# Substitutions in a Nanobody Directed at a GH16 Domain-Containing Protein

The target, a GH16 domain-containing protein from Pocilloporidae (possibly a single domain of it): MTTSIIADVEESEEEIESKWKGYFVDNRYSAGGPANNKWYMDINMAFGNNHQFTATGSDEVGDFNFEDGKITDGKVTFRKAYNSHNVYYEGEIKGTKLEGQWWLEDVPSIKGDWAMWPATSADI

The starting nanobody: QLQLVESGGGLVQAGGSLRLSCTASGSTGDMGWFRQGPGKEREFVAVISRDGGGSYYVDSVKGRFTISRDNAKNTLYLQMNSLKSEDTAVYYCAATKGMFDGYDYWGKGTRVTVSS

Predicted structure:
């Protein structure tokens, strides 16, 4: 259940770490990109108190952190920080996934889809 | 140290056309055009990928503006047709180091004024 992760965080005063997988879609590069234009990312989520989270991770762009992560009332927002730039993410809980749209900090009209979900043993 | 130099701006009547150019001092990643109108924040106009295979436009210029690049000349172009007074702005060339990077390199801009 999507709310199980959120409920566990609310009941714990300790940070909960969880491995996640995800992707982003970037239509600027669809002609030369991977199949379905999905760029996969590996994410180490850290869920804290008060509906907040952070993360570390990596994808083909490079290493990143999720900063200012918040999940409230079924909505999720965070900033994905690479060394070179920031990407804003917003979305919602859909079953066991989080999904929505991202946009570039520098060029907010450039946006695309994303999704992420808890990794299973088969994903690892 | 990458340098970007825009040219081709000027005064043009509404309905007219202009072609902007931007020459880079060396190889770049993605390139794009941005603009800042009077009293407005800088906004995205169009970007084109390193290989020229992908491009993306803000809705207000779609069908009127065409971005292109010539990597052999390190030059970016913006063909602006059917110009409107709302296109009046300083137009900036920008570039990334590589794919998915932020736009870290900027020209000083070229002014476009569209008169009635």
């Amino acid at each position: 259940m999507t709310t199980s992760i959120i409920a566990d965080v609310e009941e714990s005063e300790e940070e909960i770490e969880s491995k996640w997988k995800g992707y982003f879609v970037d239509n600027r590069y669809s002609a030369g990109g991977p199949a379905n234009n999905k760029w996969y990312m590996d994410i180490n989520m850290a869920f804290g108190n008060n509906h907040q989270f952070t993360a570390t991770g990596s994808d083909e762009v490079g290493d990143f952190n999720f900063e200012d992560g918040k999940i409230t009332d079924g909505k999720v927002t965070f900033r994905k920080a690479y060394n070179s730039h920031n990407v804003y993410y917003e979305g919602e809980i859909k079953g066991t996934k989080l999904e929505g749209q991202w946009w570039l900090e520098d060029v907010p009209s450039i946006k695309g889809d994303w999704a992420m979900w808890p990794a299973t043993s088969a994903d690892i | 140290q990458l340098q970007l130099v825009e040219s081709g701006g000027g005064l043009v009547q509404a309905g007219g056309s202009l072609r902007l150019s931007c020459t880079a001092s060396g190889s770049t990643g993605d390139m794009g055009w941005f603009r800042q109108g009077p009293g407005k924040e800088r906004e995205f106009v169009a970007v084109i990928s390193r290989d020229g295979g992908g491009s993306y436009y803000v809705d207000s210029v779609k069908g009127r503006f065409t971005i292109s690049r010539d990597n052999a000349k390190n030059t970016l172009y913006l063909q602006m047709n059917s110009l409107k007074s709302e296109d009046t702005a300083v137009y900036y060339c920008a570039a990334t180091k590589g794919m998915f990077d932020g736009y870290d390199y900027w020209g000083k801009g070229t002014r476009v004024t569209v008169s009635s």

Numbering is sequential along each chain, not by an antibody scheme. All structures and binding changes came from a prediction model, and none was measured.

The site consisted mostly of loops. Target Phe24, Tyr29, Trp39 and Val61 formed a largely aromatic patch, with Arg28, Glu60 and His85 nearby, while target Val107 and Ile110 offered a second nonpolar surface. Each mutant was built on the working design, the best sequence up to that point, and compared with it. Residues below belong to the nanobody unless marked as the target's.

## CDR3 and the aromatic patch

The first mutant carried proline in place of Phe100, glycine in place of Asp101 and proline in place of Gly102. Phe100 had rested against the whole aromatic patch and target Asp26, its backbone hydrogen-bonded to target His85; the other two had grazed target Ser84 and His85. Predicted affinity was lower, and the nanobody could not be placed reliably. Losing the phenyl ring was a plausible cause, although the loop's shape may also have changed.

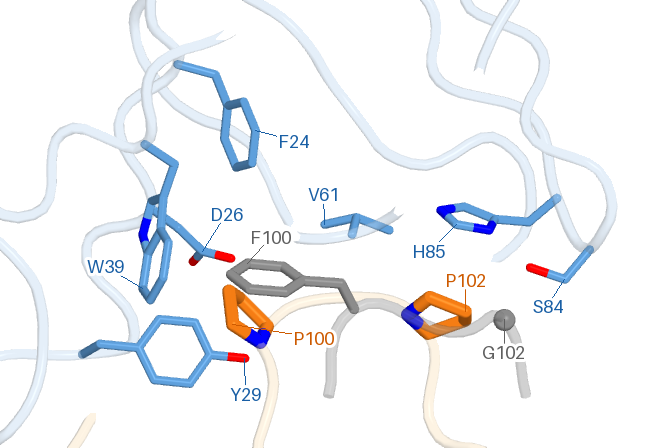
Proline in place of Phe100 and Gly102 near target Tyr29, Trp39 and His85, with old side chains gray, new ones orange and target residues blue. Only one of the repeated predictions is pictured each time, with dashes for its possible hydrogen bonds; the text follows the consensus of the predictions, so the two can differ.

Next came aspartate in place of Val47, which had touched target Ile110, with lysine in place of Phe100 and glutamine in place of Asp101. The calculation disfavored this mutant and left its orientation uncertain. Two nonpolar contact residues had become charged, and charges are costly to withdraw from water, which may explain the loss.

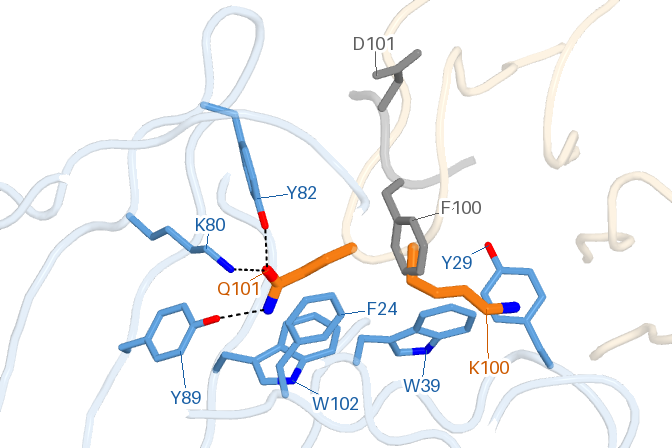
Lysine in place of Phe100 and glutamine in place of Asp101, with target Phe24, Tyr29 and Trp39.

Glycine in place of Ser55 was combined with asparagine in place of Asp101 and methionine in place of Tyr103. Ser55 had lacked a consistent partner, whereas Tyr103 had leaned on target Val107. The set was expected to reduce affinity greatly. No dependable structure emerged, so the missing tyrosine ring was only a suspect.

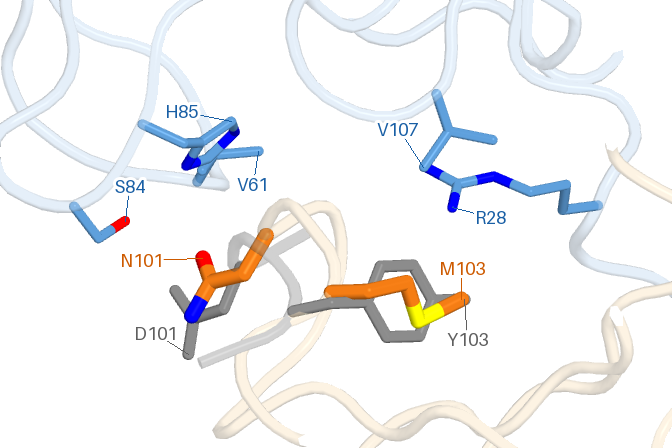
Asparagine in place of Asp101 and methionine in place of Tyr103, with target Ser84, His85 and Val107.

Another mutant had tyrosine in place of Met99, which had lain against target Tyr29 and Trp39, plus leucine in place of Phe100 and glycine in place of Asp101. These substitutions were predicted to destabilize the complex, and its geometry was unresolved. Although hydrophobic, leucine may have been a poor substitute for a flat ring among aromatic neighbors.

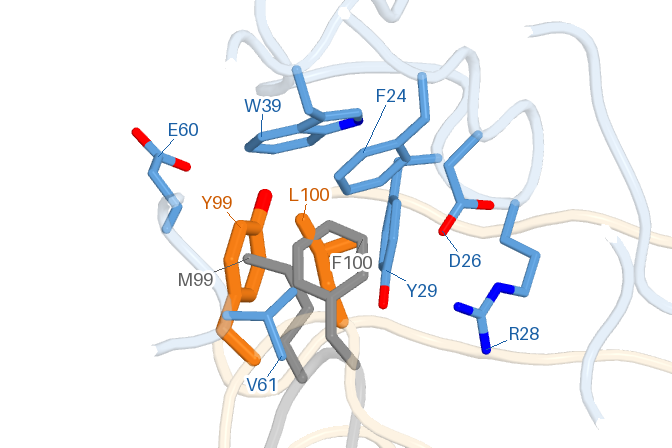
Leucine in place of Phe100 and tyrosine in place of Met99, with target Phe24, Tyr29 and Trp39.

Arginine in place of Asp101 was tested alone, at a position that had only brushed target Ser84 and His85. Predicted affinity was much higher, and this mutant became the working design. Arg101 lay against target His85, and its backbone, like that of Phe100, hydrogen-bonded to target Arg28. The nanobody shifted: Phe34 gained contact with target Ile110 as Val47 lost it, and Phe44 left target Val107 while forming a backbone hydrogen bond to target Ser109. No salt bridge appeared, so the benefit may have come from removing a negative charge near a site with several acidic residues.

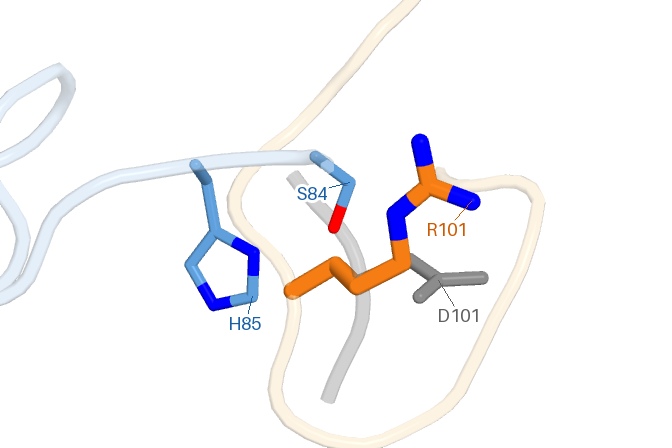
Arginine in place of Asp101, with target Ser84 and His85.

## Around target Arg28 and Asp106

In the shifted complex, Val47 touched target Arg28, Tyr56 touched target Asn27 and Arg28, and Tyr103 hydrogen-bonded to target Arg28 and, through its backbone, to target Asp106. Glutamine in place of both Val47 and Tyr56, with histidine in place of Tyr103, was strongly disfavored by the calculation. The new contacts were uncertain, but altering three neighbors of target Arg28 probably disturbed the fit around it.

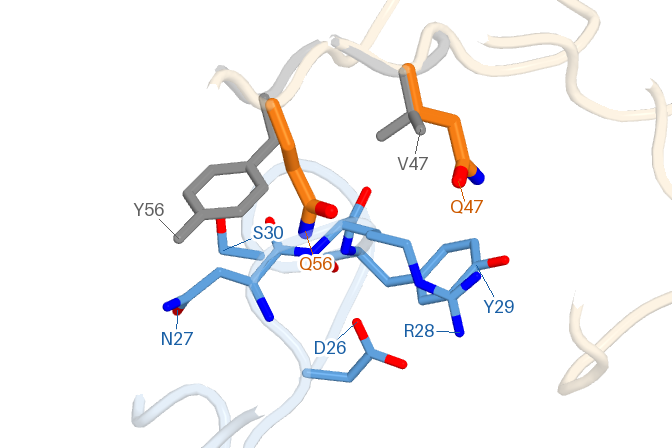
Glutamine in place of Tyr56 and Val47, overlaid on the working design's pose, with target Asn27 and Arg28.

Asparagine in place of Tyr56, glycine in place of Arg101 and isoleucine in place of Tyr103 likewise altered three partners of target Arg28. Predicted affinity was far lower, with no clear binding mode. Removing two aromatic rings and loosening the loop could each have contributed.

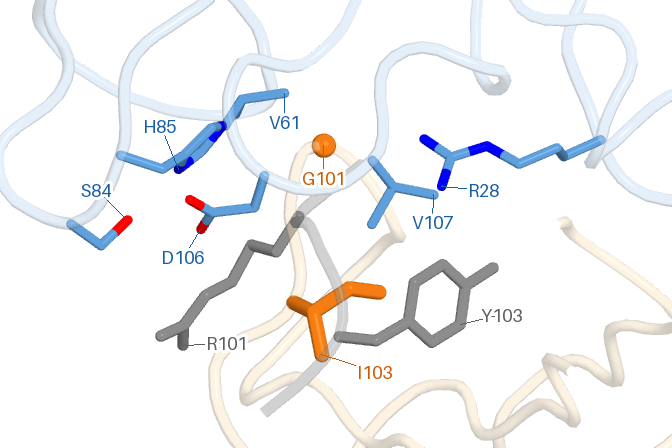
Glycine in place of Arg101 and isoleucine in place of Tyr103, with target Arg28, His85 and Asp106.

Tryptophan in place of Tyr103 changed only the residue linking target Arg28 and Asp106. It was expected to hurt considerably and yielded no trustworthy arrangement. Aromatic character alone was apparently insufficient, perhaps because tryptophan is bulkier and lacks the hydroxyl.

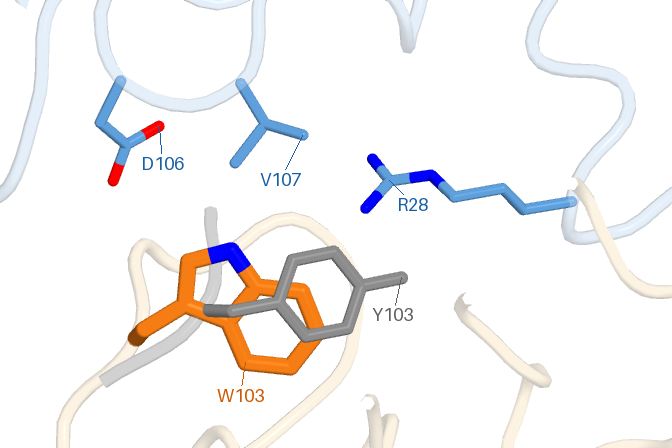
Tryptophan in place of Tyr103, with target Arg28, Asp106 and Val107.

Gly102 had made glancing contact with target His85, Leu104 and Asp106. Asparagine in its place was predicted to destabilize the complex severely. No reliable contacts were available to explain this, though a polar amide may have fitted poorly there.

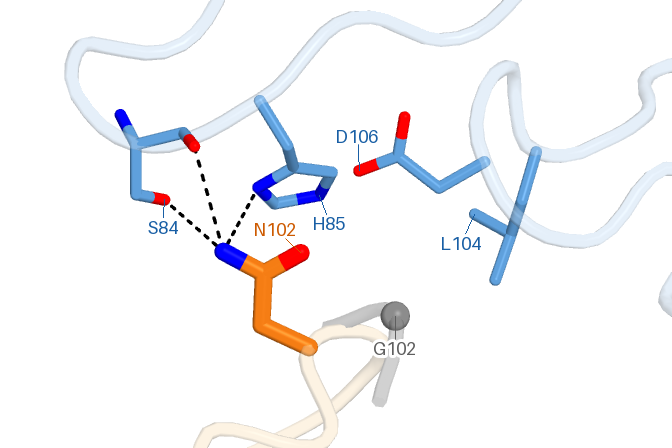
Asparagine in place of Gly102, with target His85, Leu104 and Asp106.

## The flanks of target Tyr29 and His85

Serine in place of Gly54, which had skimmed target Ala31, was paired with proline in place of Gly102. The pair was expected to enhance affinity, and both joined Arg101 in the working design. Ser54 met target Tyr29 and hydrogen-bonded to the backbone of target Ala31, while Pro102 settled against target His85. The backbone bonds from Phe100 and Arg101 to target Arg28 disappeared, but Phe100 regained its bond to target His85, and Met99 and Tyr103 again reached target Trp39 and Val107, respectively. The added hydroxyl, a stiffer CDR3 or both could have been responsible.

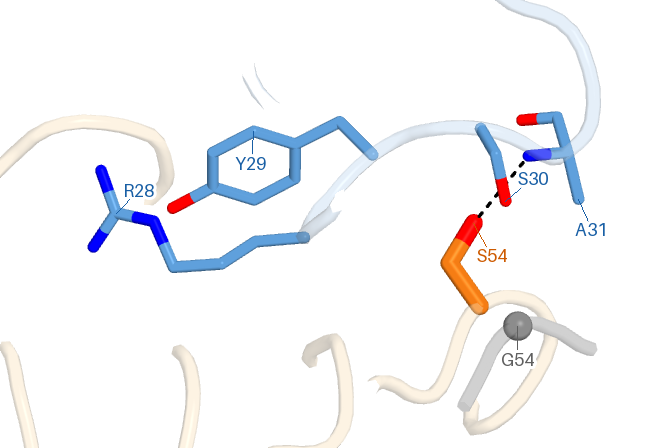
Serine in place of Gly54, with target Tyr29, Ser30 and Ala31.

The following mutant put arginine in place of Ser54, valine in place of Phe100 and leucine in place of Pro102, all partners of target Tyr29 or His85. The calculation heavily disfavored it and found no convincing placement. Valine was probably too short to span the aromatic patch, although the serine hydroxyl and proline ring were lost as well.

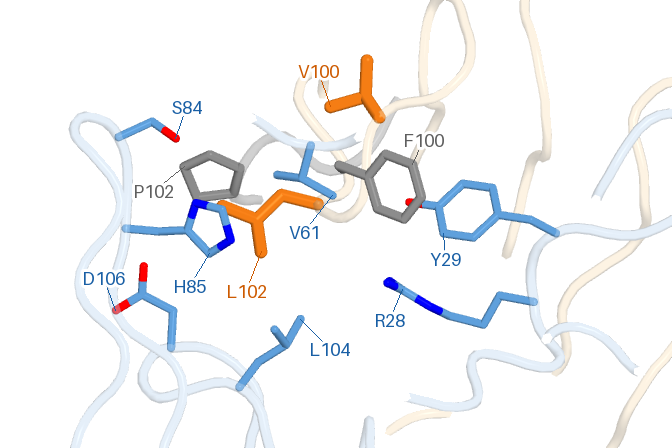
Valine in place of Phe100 and leucine in place of Pro102, with target Tyr29, Val61 and His85.

Tryptophan in place of Met99 exchanged the flexible chain beside target Tyr29 and Trp39 for a double ring. Predicted affinity was much lower, and the interface was poorly defined. The space may have suited a slender side chain better than a broad, rigid one.

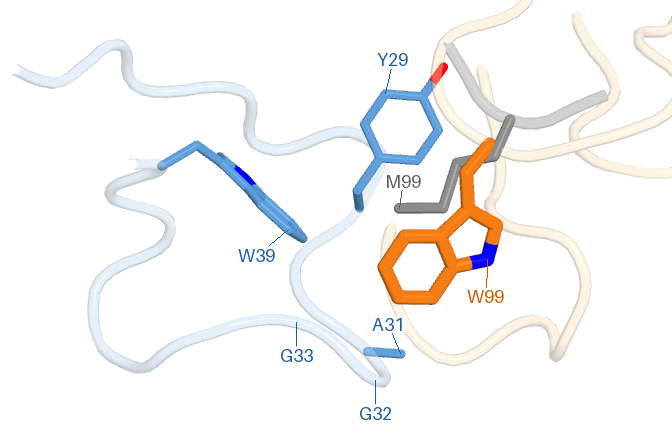
Tryptophan in place of Met99, with target Tyr29 and Trp39.

Asp30 had touched and hydrogen-bonded to target Tyr29. Glycine in its place, threonine in place of Tyr56 beside target Asn27 and Arg28, and asparagine in place of Phe100 on the aromatic patch were together expected to reduce affinity sharply. The complex could not be modelled with confidence, plausibly because three contacting side chains had shrunk at once.

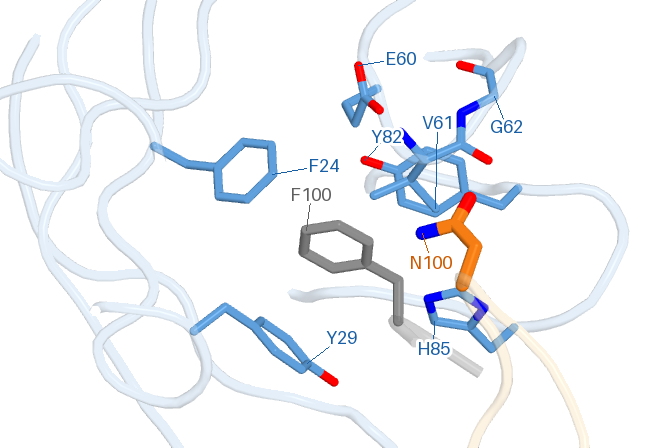
Asparagine in place of Phe100, overlaid on the working design's pose, with target Phe24, Tyr29 and Val61.

## The framework face and the rim of the aromatic patch

Tyrosine in place of Val47 enlarged a framework residue that had rested on target Arg28. It was predicted to destabilize the complex greatly. Crowding was a reasonable inference, although there was no firm structure in which to check it.

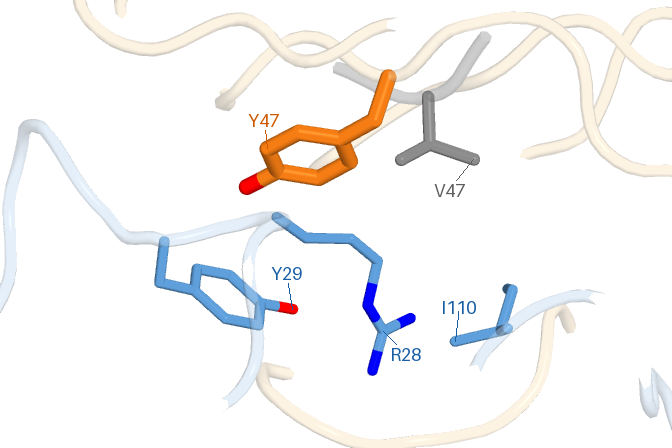
Tyrosine in place of Val47, with target Arg28, Tyr29 and Ile110.

Leucine in place of Gly53 and threonine in place of Ser55 accompanied arginine in place of Met99. The first two positions had lightly touched target Ala31 and Asn27, respectively, and Met99 had contacted target Tyr29 and Trp39. The calculation favored this mutant, and all three substitutions entered the working design. Arg99 gave up target Trp39 but stayed against target Tyr29 and formed a salt bridge with target Glu60. Because Leu53 and Thr55 remained peripheral, that charge pair was the likeliest explanation, though Arg99 was never tested alone.

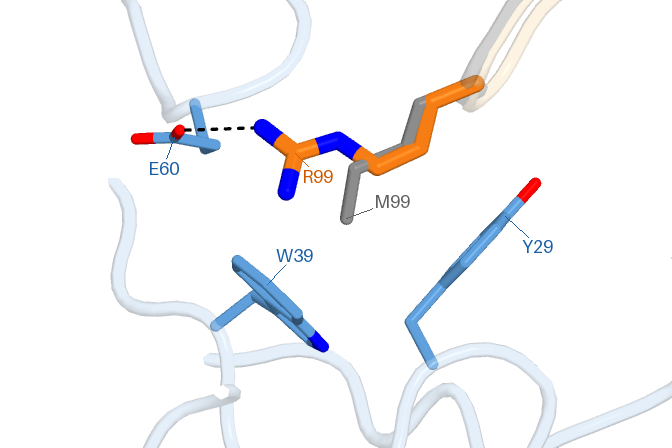
Arginine in place of Met99, with target Tyr29, Trp39 and Glu60.

Isoleucine in place of Ser54 was then combined with tyrosine in place of Phe100. Ser54 had hydrogen-bonded to the backbone of target Ser30 and Ala31, and Phe100 had covered the aromatic patch. The pair was expected to hurt badly, and its contacts could not be assigned. Either removing a bonded hydroxyl at 54 or burying a new one at 100 could have been costly.

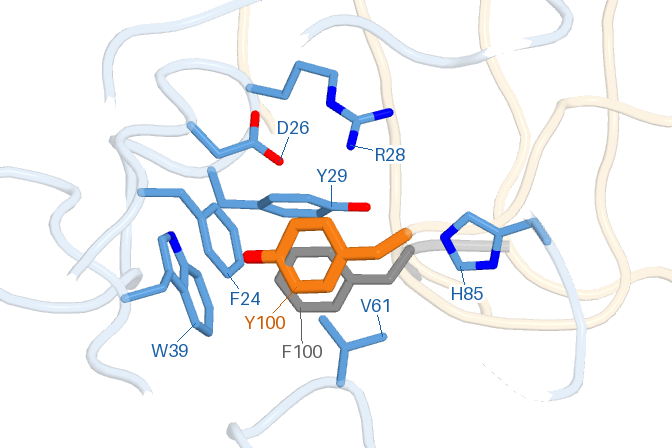
Tyrosine in place of Phe100, with target Phe24, Tyr29, Trp39 and Val61.

Tyrosine in place of Phe100 was also tried with serine in place of the peripheral Thr55 and histidine in place of Arg99, the partner of target Glu60. Predicted affinity was far lower, with no settled orientation. Histidine, shorter and mostly neutral, was unlikely to preserve the salt bridge, and the tyrosine hydroxyl may have added a penalty.

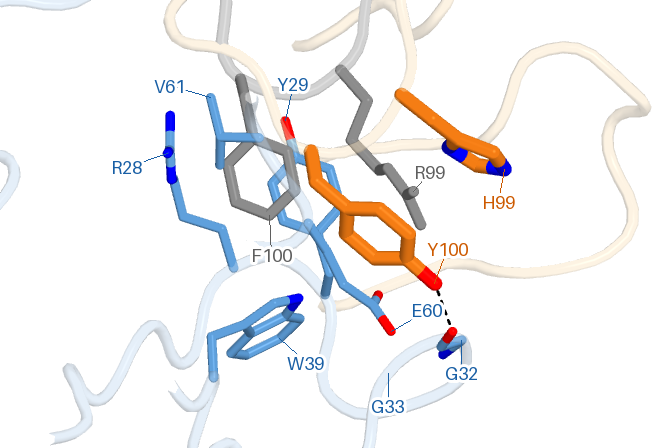
Tyrosine in place of Phe100 and histidine in place of Arg99, with target Tyr29, Trp39 and Glu60.

Tyrosine in place of the nanobody's Gly29 was paired with glutamine in place of Arg101; neither old residue had a persistent contact at this stage. Predicted affinity was essentially unchanged, and the working design was retained. The new tyrosine found no steady partner, while Gln101 hydrogen-bonded to target Ser84. Position 101 thus seemed not to need a positive charge.

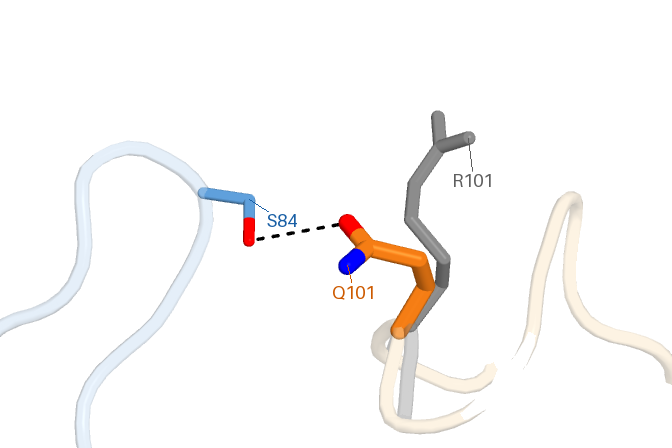
Glutamine in place of Arg101, with target Ser84.

## The interface as a whole

The best design carried Leu53, Ser54, Thr55, Arg99, Arg101 and Pro102. Its interface was modelled with confidence, and its predicted affinity was much higher than that of the starting nanobody.

Its sequence: QLQLVESGGGLVQAGGSLRLSCTASGSTGDMGWFRQGPGKEREFVAVISRDGLSTYYVDSVKGRFTISRDNAKNTLYLQMNSLKSEDTAVYYCAATKGRFRPYDYWGKGTRVTVSS

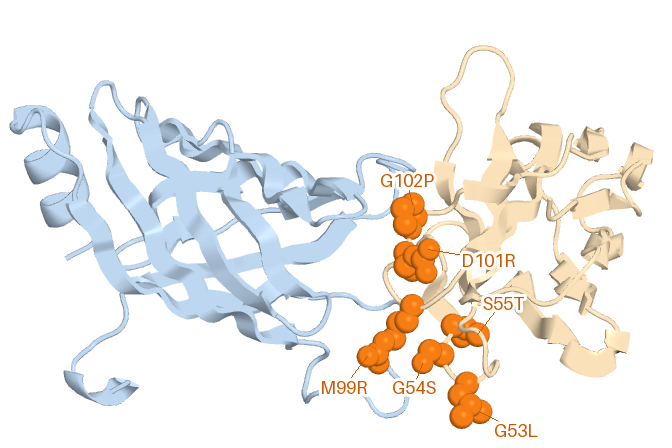
The whole final complex, with the target pale blue, the nanobody pale orange and side chains that differ from the start as orange spheres.

The predictions favored a binder centered on phenylalanine at 100, set against target Phe24, Tyr29, Trp39 and Val61. Around it they favored a long, flexible, positive side chain at 99 to reach target Glu60, a small hydrogen-bonding residue at 54 for the backbone of target Ser30 and Ala31, and proline at 102 against target His85, although these preferences came from combined substitutions. At 101, arginine was strongly preferred to aspartate, and glutamine appeared acceptable.

The favored design also kept Asp30 bonded to target Tyr29, and the compact Val47 and aromatic Tyr56 against target Arg28. Phe34, Phe44, Tyr103 and Trp106 together covered target Val107 and Ile110.

The calculations argued against bulky rings at 47 and 99, a negative charge at 101, asparagine at 102 and tryptophan at 103. Every mutant that replaced Phe100 was also disfavored, even with leucine or tyrosine, though each carried other substitutions too.